# Side-chain swaps in a nanobody against SdhE

The target was FAD assembly factor SdhE from Ruminobacter.

Target sequence: MKTESQWDSLKWKSRRGMKELDLMLEPYVNDYLPQASDQEFDEYNTFLDCTDLELVRYLLRRQTPVDPLVVKVVNSIIAYHEKILKENIG

Starting nanobody, numbered sequentially rather than by an antibody scheme: QVQLVETGGGLVQAGGSLRLSCAASGRTLSEYFIAWFRQAPGTEREFVALIFWSGGTIYADSVKGRFVISRDNDKNMAYLQMNSLKSEDTAIYYCGAFDLLSLLIRGSPNNADYWGQGTQVTVSS

All structures and outcomes here were computed, and no affinity was measured.

## 1. Positions 101 and 104

With leucine 101 to tyrosine and leucine 104 to phenylalanine in place, the binder was predicted to fall far below the template, meaning the best design so far. In the binder's CDR3 loop, Leu101 had rested against the target's Glu20 and Leu23, and Leu104 against Leu23, Met24, His81 and Leu85. The variant could not be placed reliably on the target, so contacts could not explain its result.

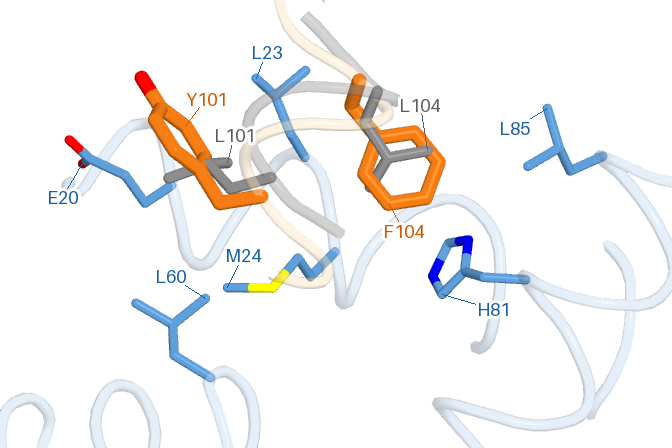
Leucine 101 to tyrosine and leucine 104 to phenylalanine are shown near Glu20, Leu23, Met24 and His81, with old side chains gray, new ones orange and target residues blue. In every panel, a dashed line is a polar contact in that particular model; the text counts only contacts that most of the models share.

## 2. Positions 53 and 111

Carrying tryptophan 53 to phenylalanine and asparagine 111 to serine, the binder outperformed the template in predicted binding. The smaller CDR2 ring gave up the target's Leu60, kept Arg61 and Ile78, and settled against Glu82. The binder's Ser30 gained a backbone hydrogen bond to Arg61. Position 111 made no lasting contact either way, so a better ring fit was a plausible but unisolated cause. This variant became the template.

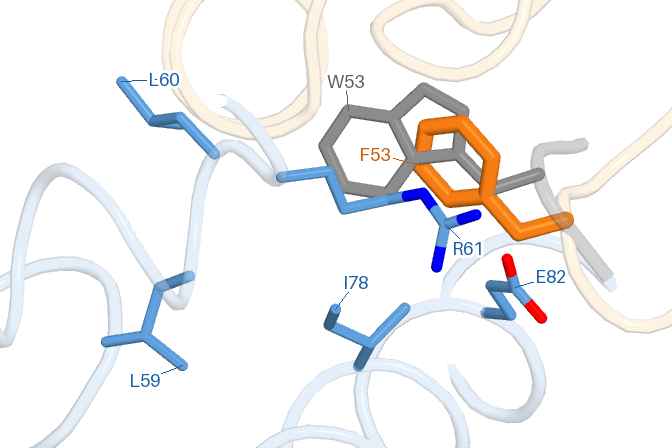
Tryptophan 53 to phenylalanine is shown beside the target's Leu60, Arg61, Ile78 and Glu82.

## 3. Positions 53 and 99

Predicted binding strength for the phenylalanine 53 to tryptophan and aspartate 99 to glutamate variant seemed far lower than for the template. Tryptophan traded packing on the target's Glu82 for Leu60. The longer acid at CDR3 position 99 kept the salt bridge to the target's Arg62 but left Leu60, and the binder's Leu100 and Leu104 each lost a contact. Keeping the charge pair was not enough, and both swaps were dropped.

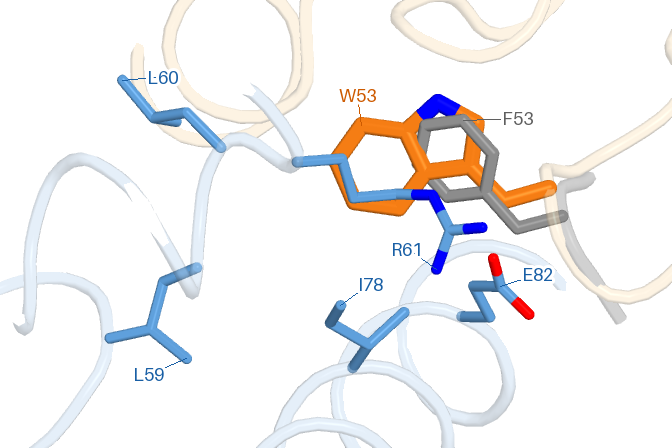
Phenylalanine 53 to tryptophan is shown with the target's Leu60, Arg61, Ile78 and Glu82.

## 4. Positions 56 and 101

For glycine 56 to serine with leucine 101 to tyrosine, predicted binding was higher. Serine supplied a hydroxyl that glycine lacked and hydrogen-bonded to the target's Lys86, as did the backbone of the binder's Thr57. Tyr101 retained the target's Glu20 and Leu23. Both swaps entered the template. Since tyrosine was tolerated here, the first variant had probably suffered from crowding by Phe104.

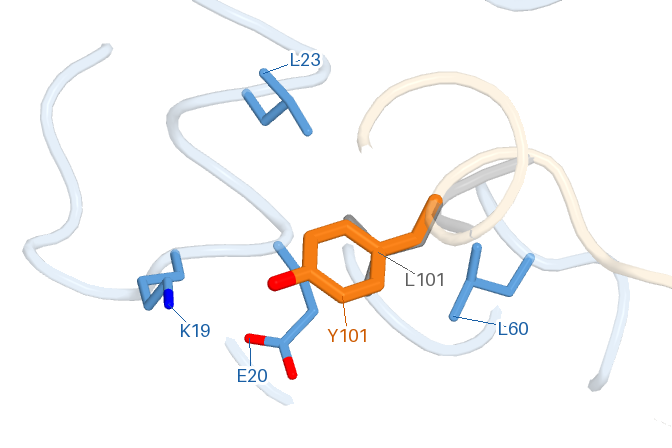
Leucine 101 to tyrosine is shown near the target's Lys19, Glu20 and Leu23.

## 5. Positions 27 and 100

With arginine 27 to glutamate and leucine 100 to serine, the binder was predicted to underperform the template badly. In CDR1, Glu27 replaced a like-charge encounter with the target's Arg62 by a salt bridge. Ser100, however, abandoned the target's Met24 and His81 for Leu60 and a hydrogen bond to the Leu59 backbone. Lost hydrophobic packing may have outweighed the new polar bonds. Neither swap was kept.

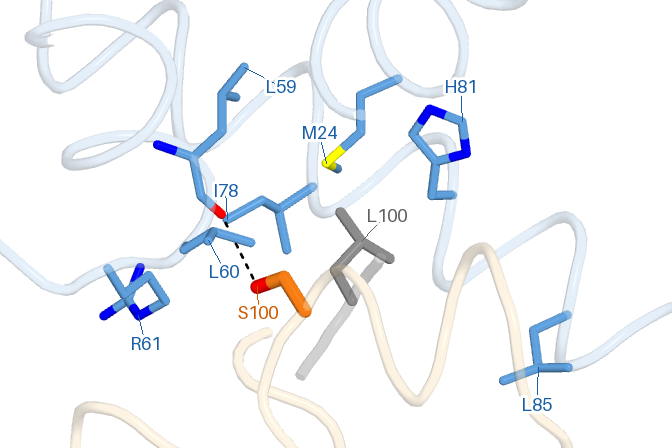
Leucine 100 to serine is shown among the target's Met24, Leu59, Leu60 and His81.

## 6. Positions 31 and 109

The binder carrying glutamate 31 to tryptophan and proline 109 to lysine trailed the template by a wide margin in predicted binding. In CDR1, a salt bridge to the target's Arg62 became mere packing. In CDR3, proline's compact nonpolar ring had touched the target's Ile89, whereas the charged lysine found no stable partner. Either loss could have mattered, and the template stood.

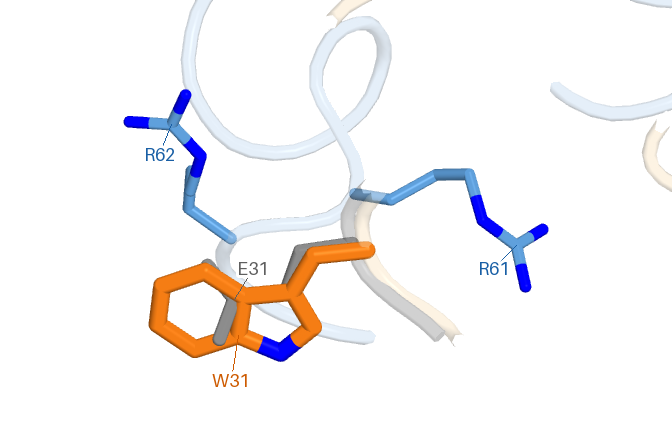
Glutamate 31 to tryptophan is shown beside the target's Arg61 and Arg62.

## 7. Positions 98, 102 and 105

Modelled binding strength for the phenylalanine 98 to leucine, serine 102 to glutamate and isoleucine 105 to arginine variant seemed about level with the template. CDR3 positions 98 and 102 stayed clear of the target. Arg105 only grazed the target's Leu23, where isoleucine had packed, suggesting that this contact was dispensable. The template was unchanged.

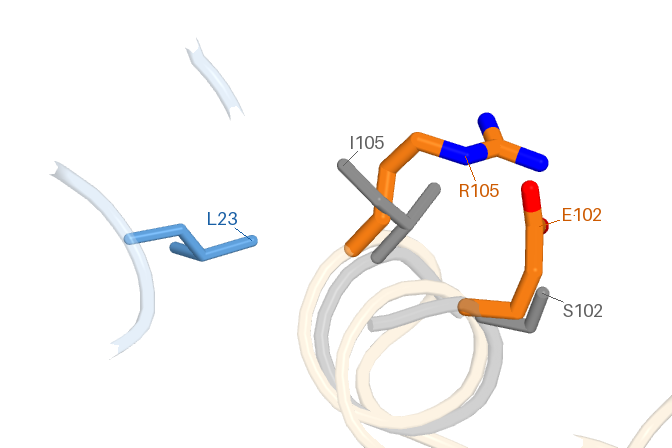
Isoleucine 105 to arginine and serine 102 to glutamate are shown with the target's Leu23.

## 8. Positions 99, 104 and 107

For aspartate 99 to phenylalanine, leucine 104 to glutamine and glycine 107 to isoleucine, predicted binding was much lower. Phe99 lost both the salt bridge to the target's Arg62 and the contact with Leu60. Polar Gln104 held only Leu23 in the largely nonpolar patch that leucine had filled. Ile107 reached the target's Leu85 and Ile89, apparently too little compensation. The variant was discarded.

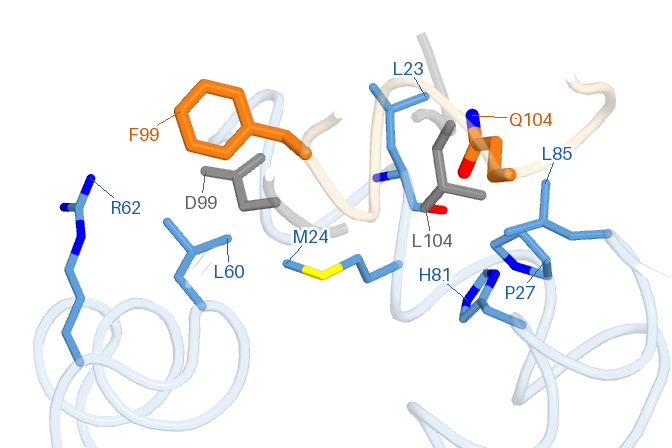
Leucine 104 to glutamine and aspartate 99 to phenylalanine are shown with the target's Leu23, Met24, Arg62, His81 and Leu85.

## 9. Positions 104 and 109

With leucine 104 to threonine and proline 109 to valine in place, the binder was expected to bind far less well than the template. The shorter Thr104 no longer reached the target's Leu85, although Val109 did. Over in CDR2, the binder's Ser54 lost both hydrogen bonds to the target's Glu82, hinting that CDR3 changes could shift the whole binder. Both swaps were set aside.

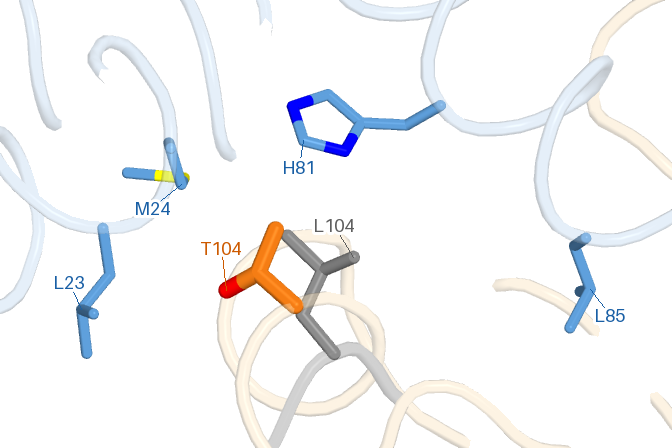
Leucine 104 to threonine is shown against the target's Leu23, Met24, His81 and Leu85.

## 10. Positions 52 and 53

Bearing phenylalanine 52 to tryptophan and phenylalanine 53 to tyrosine, the binder fell well short of the template in predicted binding. Trp52 left the target's Lys86, spread over Ile78, His81 and Leu85, and hydrogen-bonded to Glu82. Meanwhile the binder's Tyr53 and Ser54 lost their backbone hydrogen bonds to Glu82. The bulkier rings may have pushed CDR2 out of position, and neither was retained.

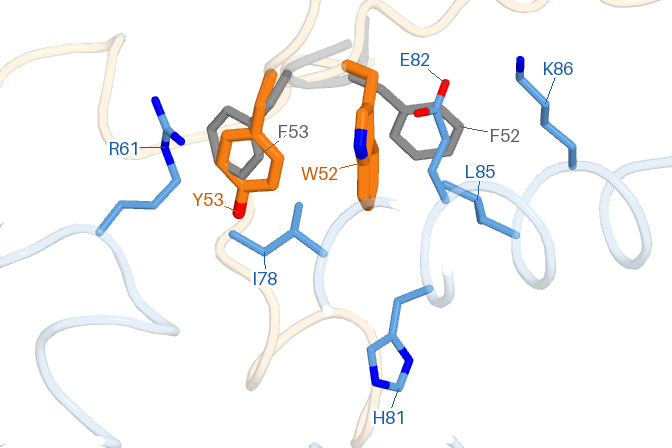
Phenylalanine 52 to tryptophan and phenylalanine 53 to tyrosine are shown near the target's Arg61, Ile78, Glu82 and Lys86.

## 11. Positions 53, 56 and 58

Computed binding strength for the phenylalanine 53 to glutamate, serine 56 to glutamine and isoleucine 58 to tryptophan variant seemed far below the template's. Glu53 formed a salt bridge with the target's Arg61, but lost Ile78 and brought negative charge close to Glu82, probably a poor trade. Gln56 only brushed the target's Lys86, and Trp58 lost that residue while keeping Ile89. The template remained.

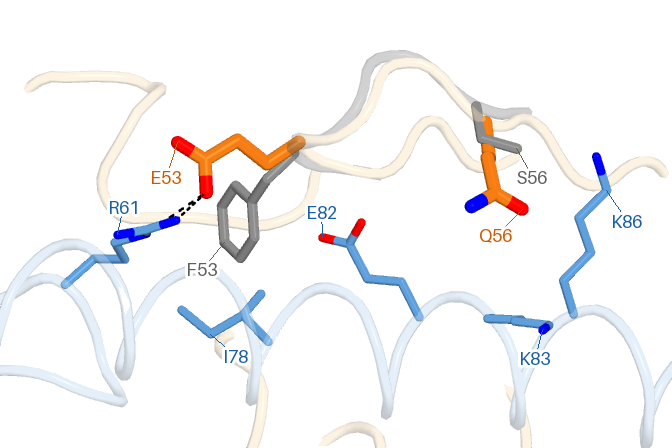
Phenylalanine 53 to glutamate and serine 56 to glutamine are shown with the target's Arg61, Ile78, Glu82 and Lys86.

## 12. Positions 98, 105 and 112

For phenylalanine 98 to leucine, isoleucine 105 to arginine and alanine 112 to proline, predicted binding was higher. Leu98 and Pro112 stayed off the target, and Arg105 merely skimmed its Leu23, so direct contacts did not explain the gain. Elsewhere, the binder's Glu31, Phe52 and Ile58 gained packing on Arg62, Leu85 and Gly90, respectively.

Variant 7 had shared the first two swaps, so the difference lay in adding Pro112 or omitting Glu102. Proline may have stiffened CDR3 in a useful shape. All three swaps joined the template.

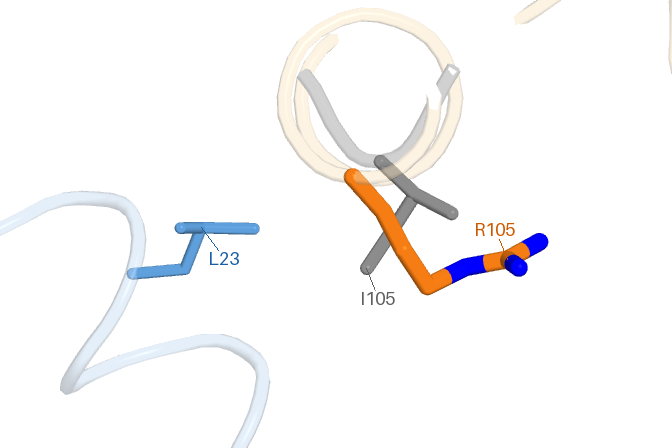
Isoleucine 105 to arginine is shown beside the target's Leu23.

## 13. Positions 52, 56 and 109

With phenylalanine 52 to methionine, serine 56 to tyrosine and proline 109 to tryptophan, the binder was predicted to underperform the template. Met52 preserved the ring's partners, and Trp109 added the target's Leu85. Tyr56, though, leaned on the target's Lys86 without serine's hydrogen bond, while the binder's Ile58 and Leu104 lost contacts. The added bulk may have displaced well-fitted neighbors. None of the swaps was kept.

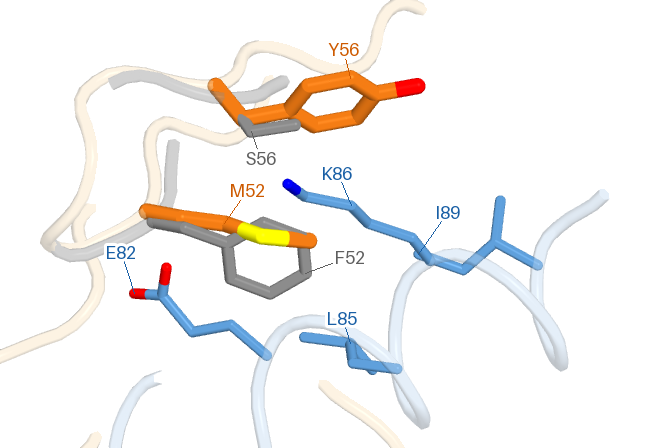
Phenylalanine 52 to methionine and serine 56 to tyrosine are shown near the target's Glu82, Leu85 and Lys86.

## 14. Positions 104 and 108

The binder with leucine 104 to alanine and serine 108 to asparagine lagged behind the template in predicted binding. Alanine's methyl group touched the target's Leu23 and Met24 but not His81 or Leu85, likely leaving the patch underfilled. Position 108 was marginal to the interface before and after. The template stayed.

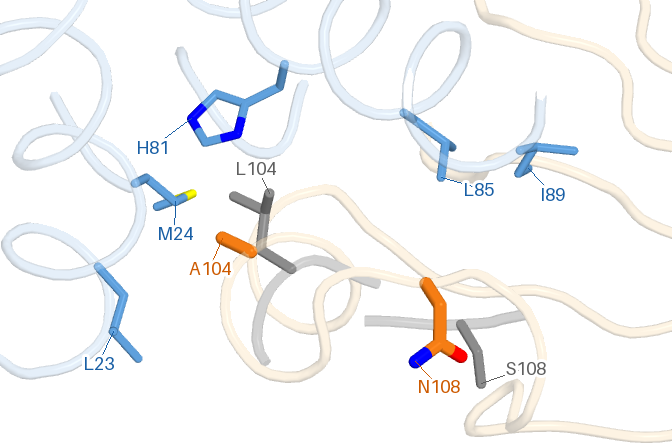
Leucine 104 to alanine and serine 108 to asparagine are shown with the target's Leu23, Met24, His81, Leu85 and Ile89.

## 15. Positions 52 and 104

Predicted binding strength for the phenylalanine 52 to proline and leucine 104 to isoleucine variant seemed lower than for the template. Pro52 kept the target's Glu82 but lost Leu85 and Lys86. Ile104, as large as leucine but branched nearer the backbone, also missed Leu85, suggesting that shape mattered alongside hydrophobicity. The swaps were dropped.

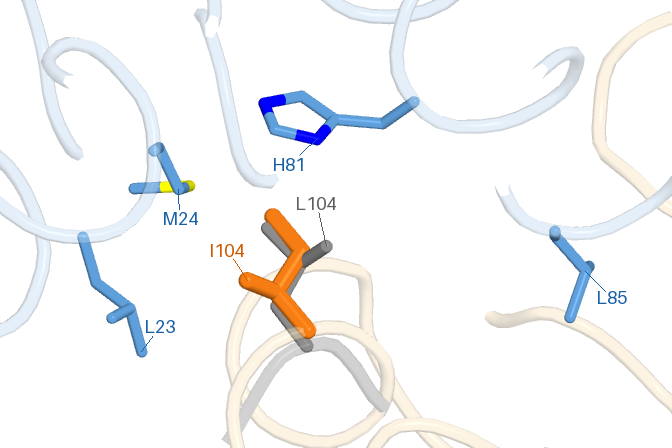
Leucine 104 to isoleucine is shown against the target's Leu23, Met24, His81 and Leu85.

## 16. Positions 27, 33 and 56

For arginine 27 to asparagine, phenylalanine 33 to tryptophan and serine 56 to aspartate, modelled binding was sharply lower. Asn27 removed the like charge near the target's Arg62, Trp33 added a hydrogen bond to Glu82, and Asp56 formed a salt bridge with Lys86. These looked favorable and did not explain the fall. Possibly the binder shifted, since its Ser54 lost a backbone bond to Glu82 and its Leu104 left Leu85. The template stood.

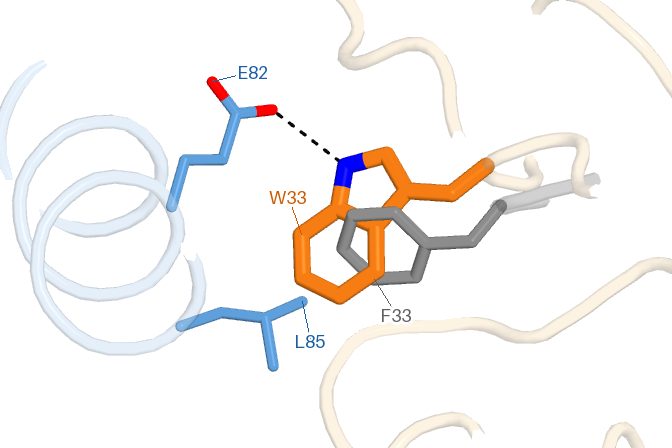
Phenylalanine 33 to tryptophan is shown beside the target's Glu82 and Leu85.

## 17. Positions 53, 56 and 101

With phenylalanine 53 to tryptophan, serine 56 to glycine and tyrosine 101 to leucine in place, the binder was predicted to be weaker than the template. These swaps restored three starting residues. Trp53 again exchanged packing on the target's Glu82 for Leu60, Gly56 could not bond to Lys86, and Leu101 lost the contact tyrosine had by then made with Lys19. This supported the template's three residues as a group, and they stayed.

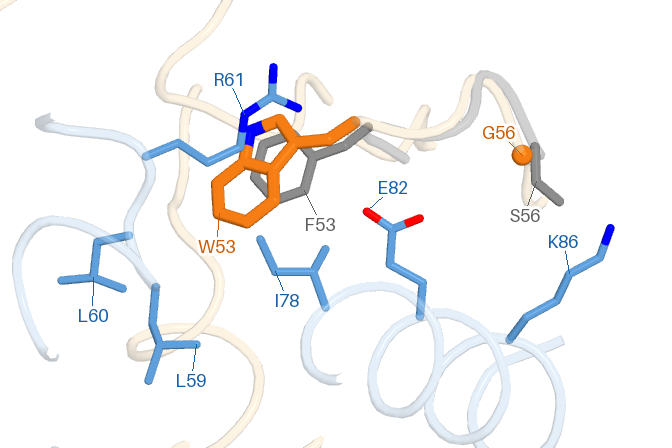
Phenylalanine 53 to tryptophan and serine 56 to glycine are shown with the target's Leu60, Arg61, Glu82 and Lys86.

## 18. Positions 30, 53 and 54

Carrying serine 30 to glycine, phenylalanine 53 to leucine and serine 54 to leucine, the binder roughly matched the template in predicted binding. All three positions kept their backbone hydrogen bonds, to the target's Arg61 or Glu82. Leu53 still covered Arg61 and Ile78. Leu54 gave up a side-chain hydrogen bond but packed on the target's Ile78, Ala79 and Glu82, perhaps offsetting the binder's lost bond from Ser56 to Lys86. The template was retained.

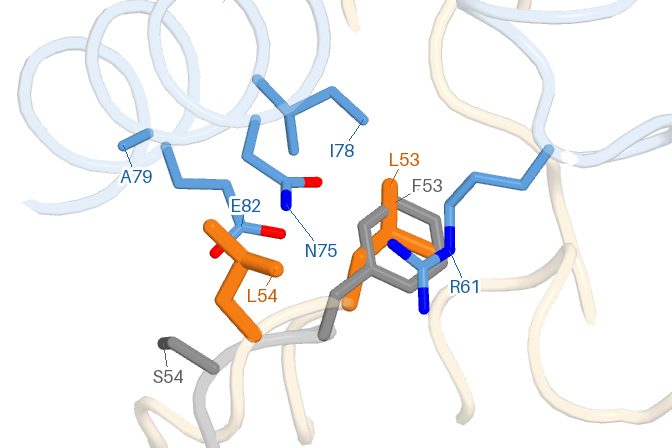
Phenylalanine 53 to leucine and serine 54 to leucine are shown near the target's Arg61, Ile78, Ala79 and Glu82.

## The final design and what SdhE favored

Variant 12 was the best overall, with a confidently modelled interface and far better predicted binding than the start. It had acquired Phe53, Ser56, Leu98, Tyr101, Arg105, Ser111 and Pro112.

Final sequence: QVQLVETGGGLVQAGGSLRLSCAASGRTLSEYFIAWFRQAPGTEREFVALIFFSGSTIYADSVKGRFVISRDNDKNMAYLQMNSLKSEDTAIYYCGALDLYSLLRRGSPNSPDYWGQGTQVTVSS

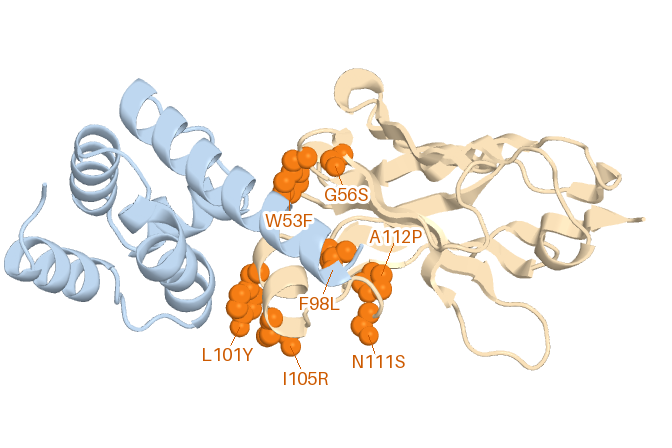
The final complex is shown with the target pale blue, the binder pale orange and side chains that differ from the start as orange spheres.

In CDR3, the predictions favored leucines at 100 and 104 against the target's Met24 and His81, with Leu104 also spanning Leu23 and Leu85. Every variant replacing either leucine fared worse, though always alongside other swaps. The preferred designs also had tyrosine at 101 along the target's Lys19, Glu20 and Leu23, a short acid at 99 paired with Arg62, and proline at 109 against Ile89.

In CDR2, the predictions favored phenylalanine at 52, a medium-sized hydrophobic side chain at 53 over the target's Arg61 and Ile78, and serine at 56 and isoleucine at 58 beside Lys86. Backbone hydrogen bonds from binder positions 53 and 54 to the target's Glu82 appeared worth preserving. The predictions argued against enlarging the CDR2 rings, placing an acid at 53, or trading well-fitted hydrophobic packing for a new salt bridge or hydrogen bond.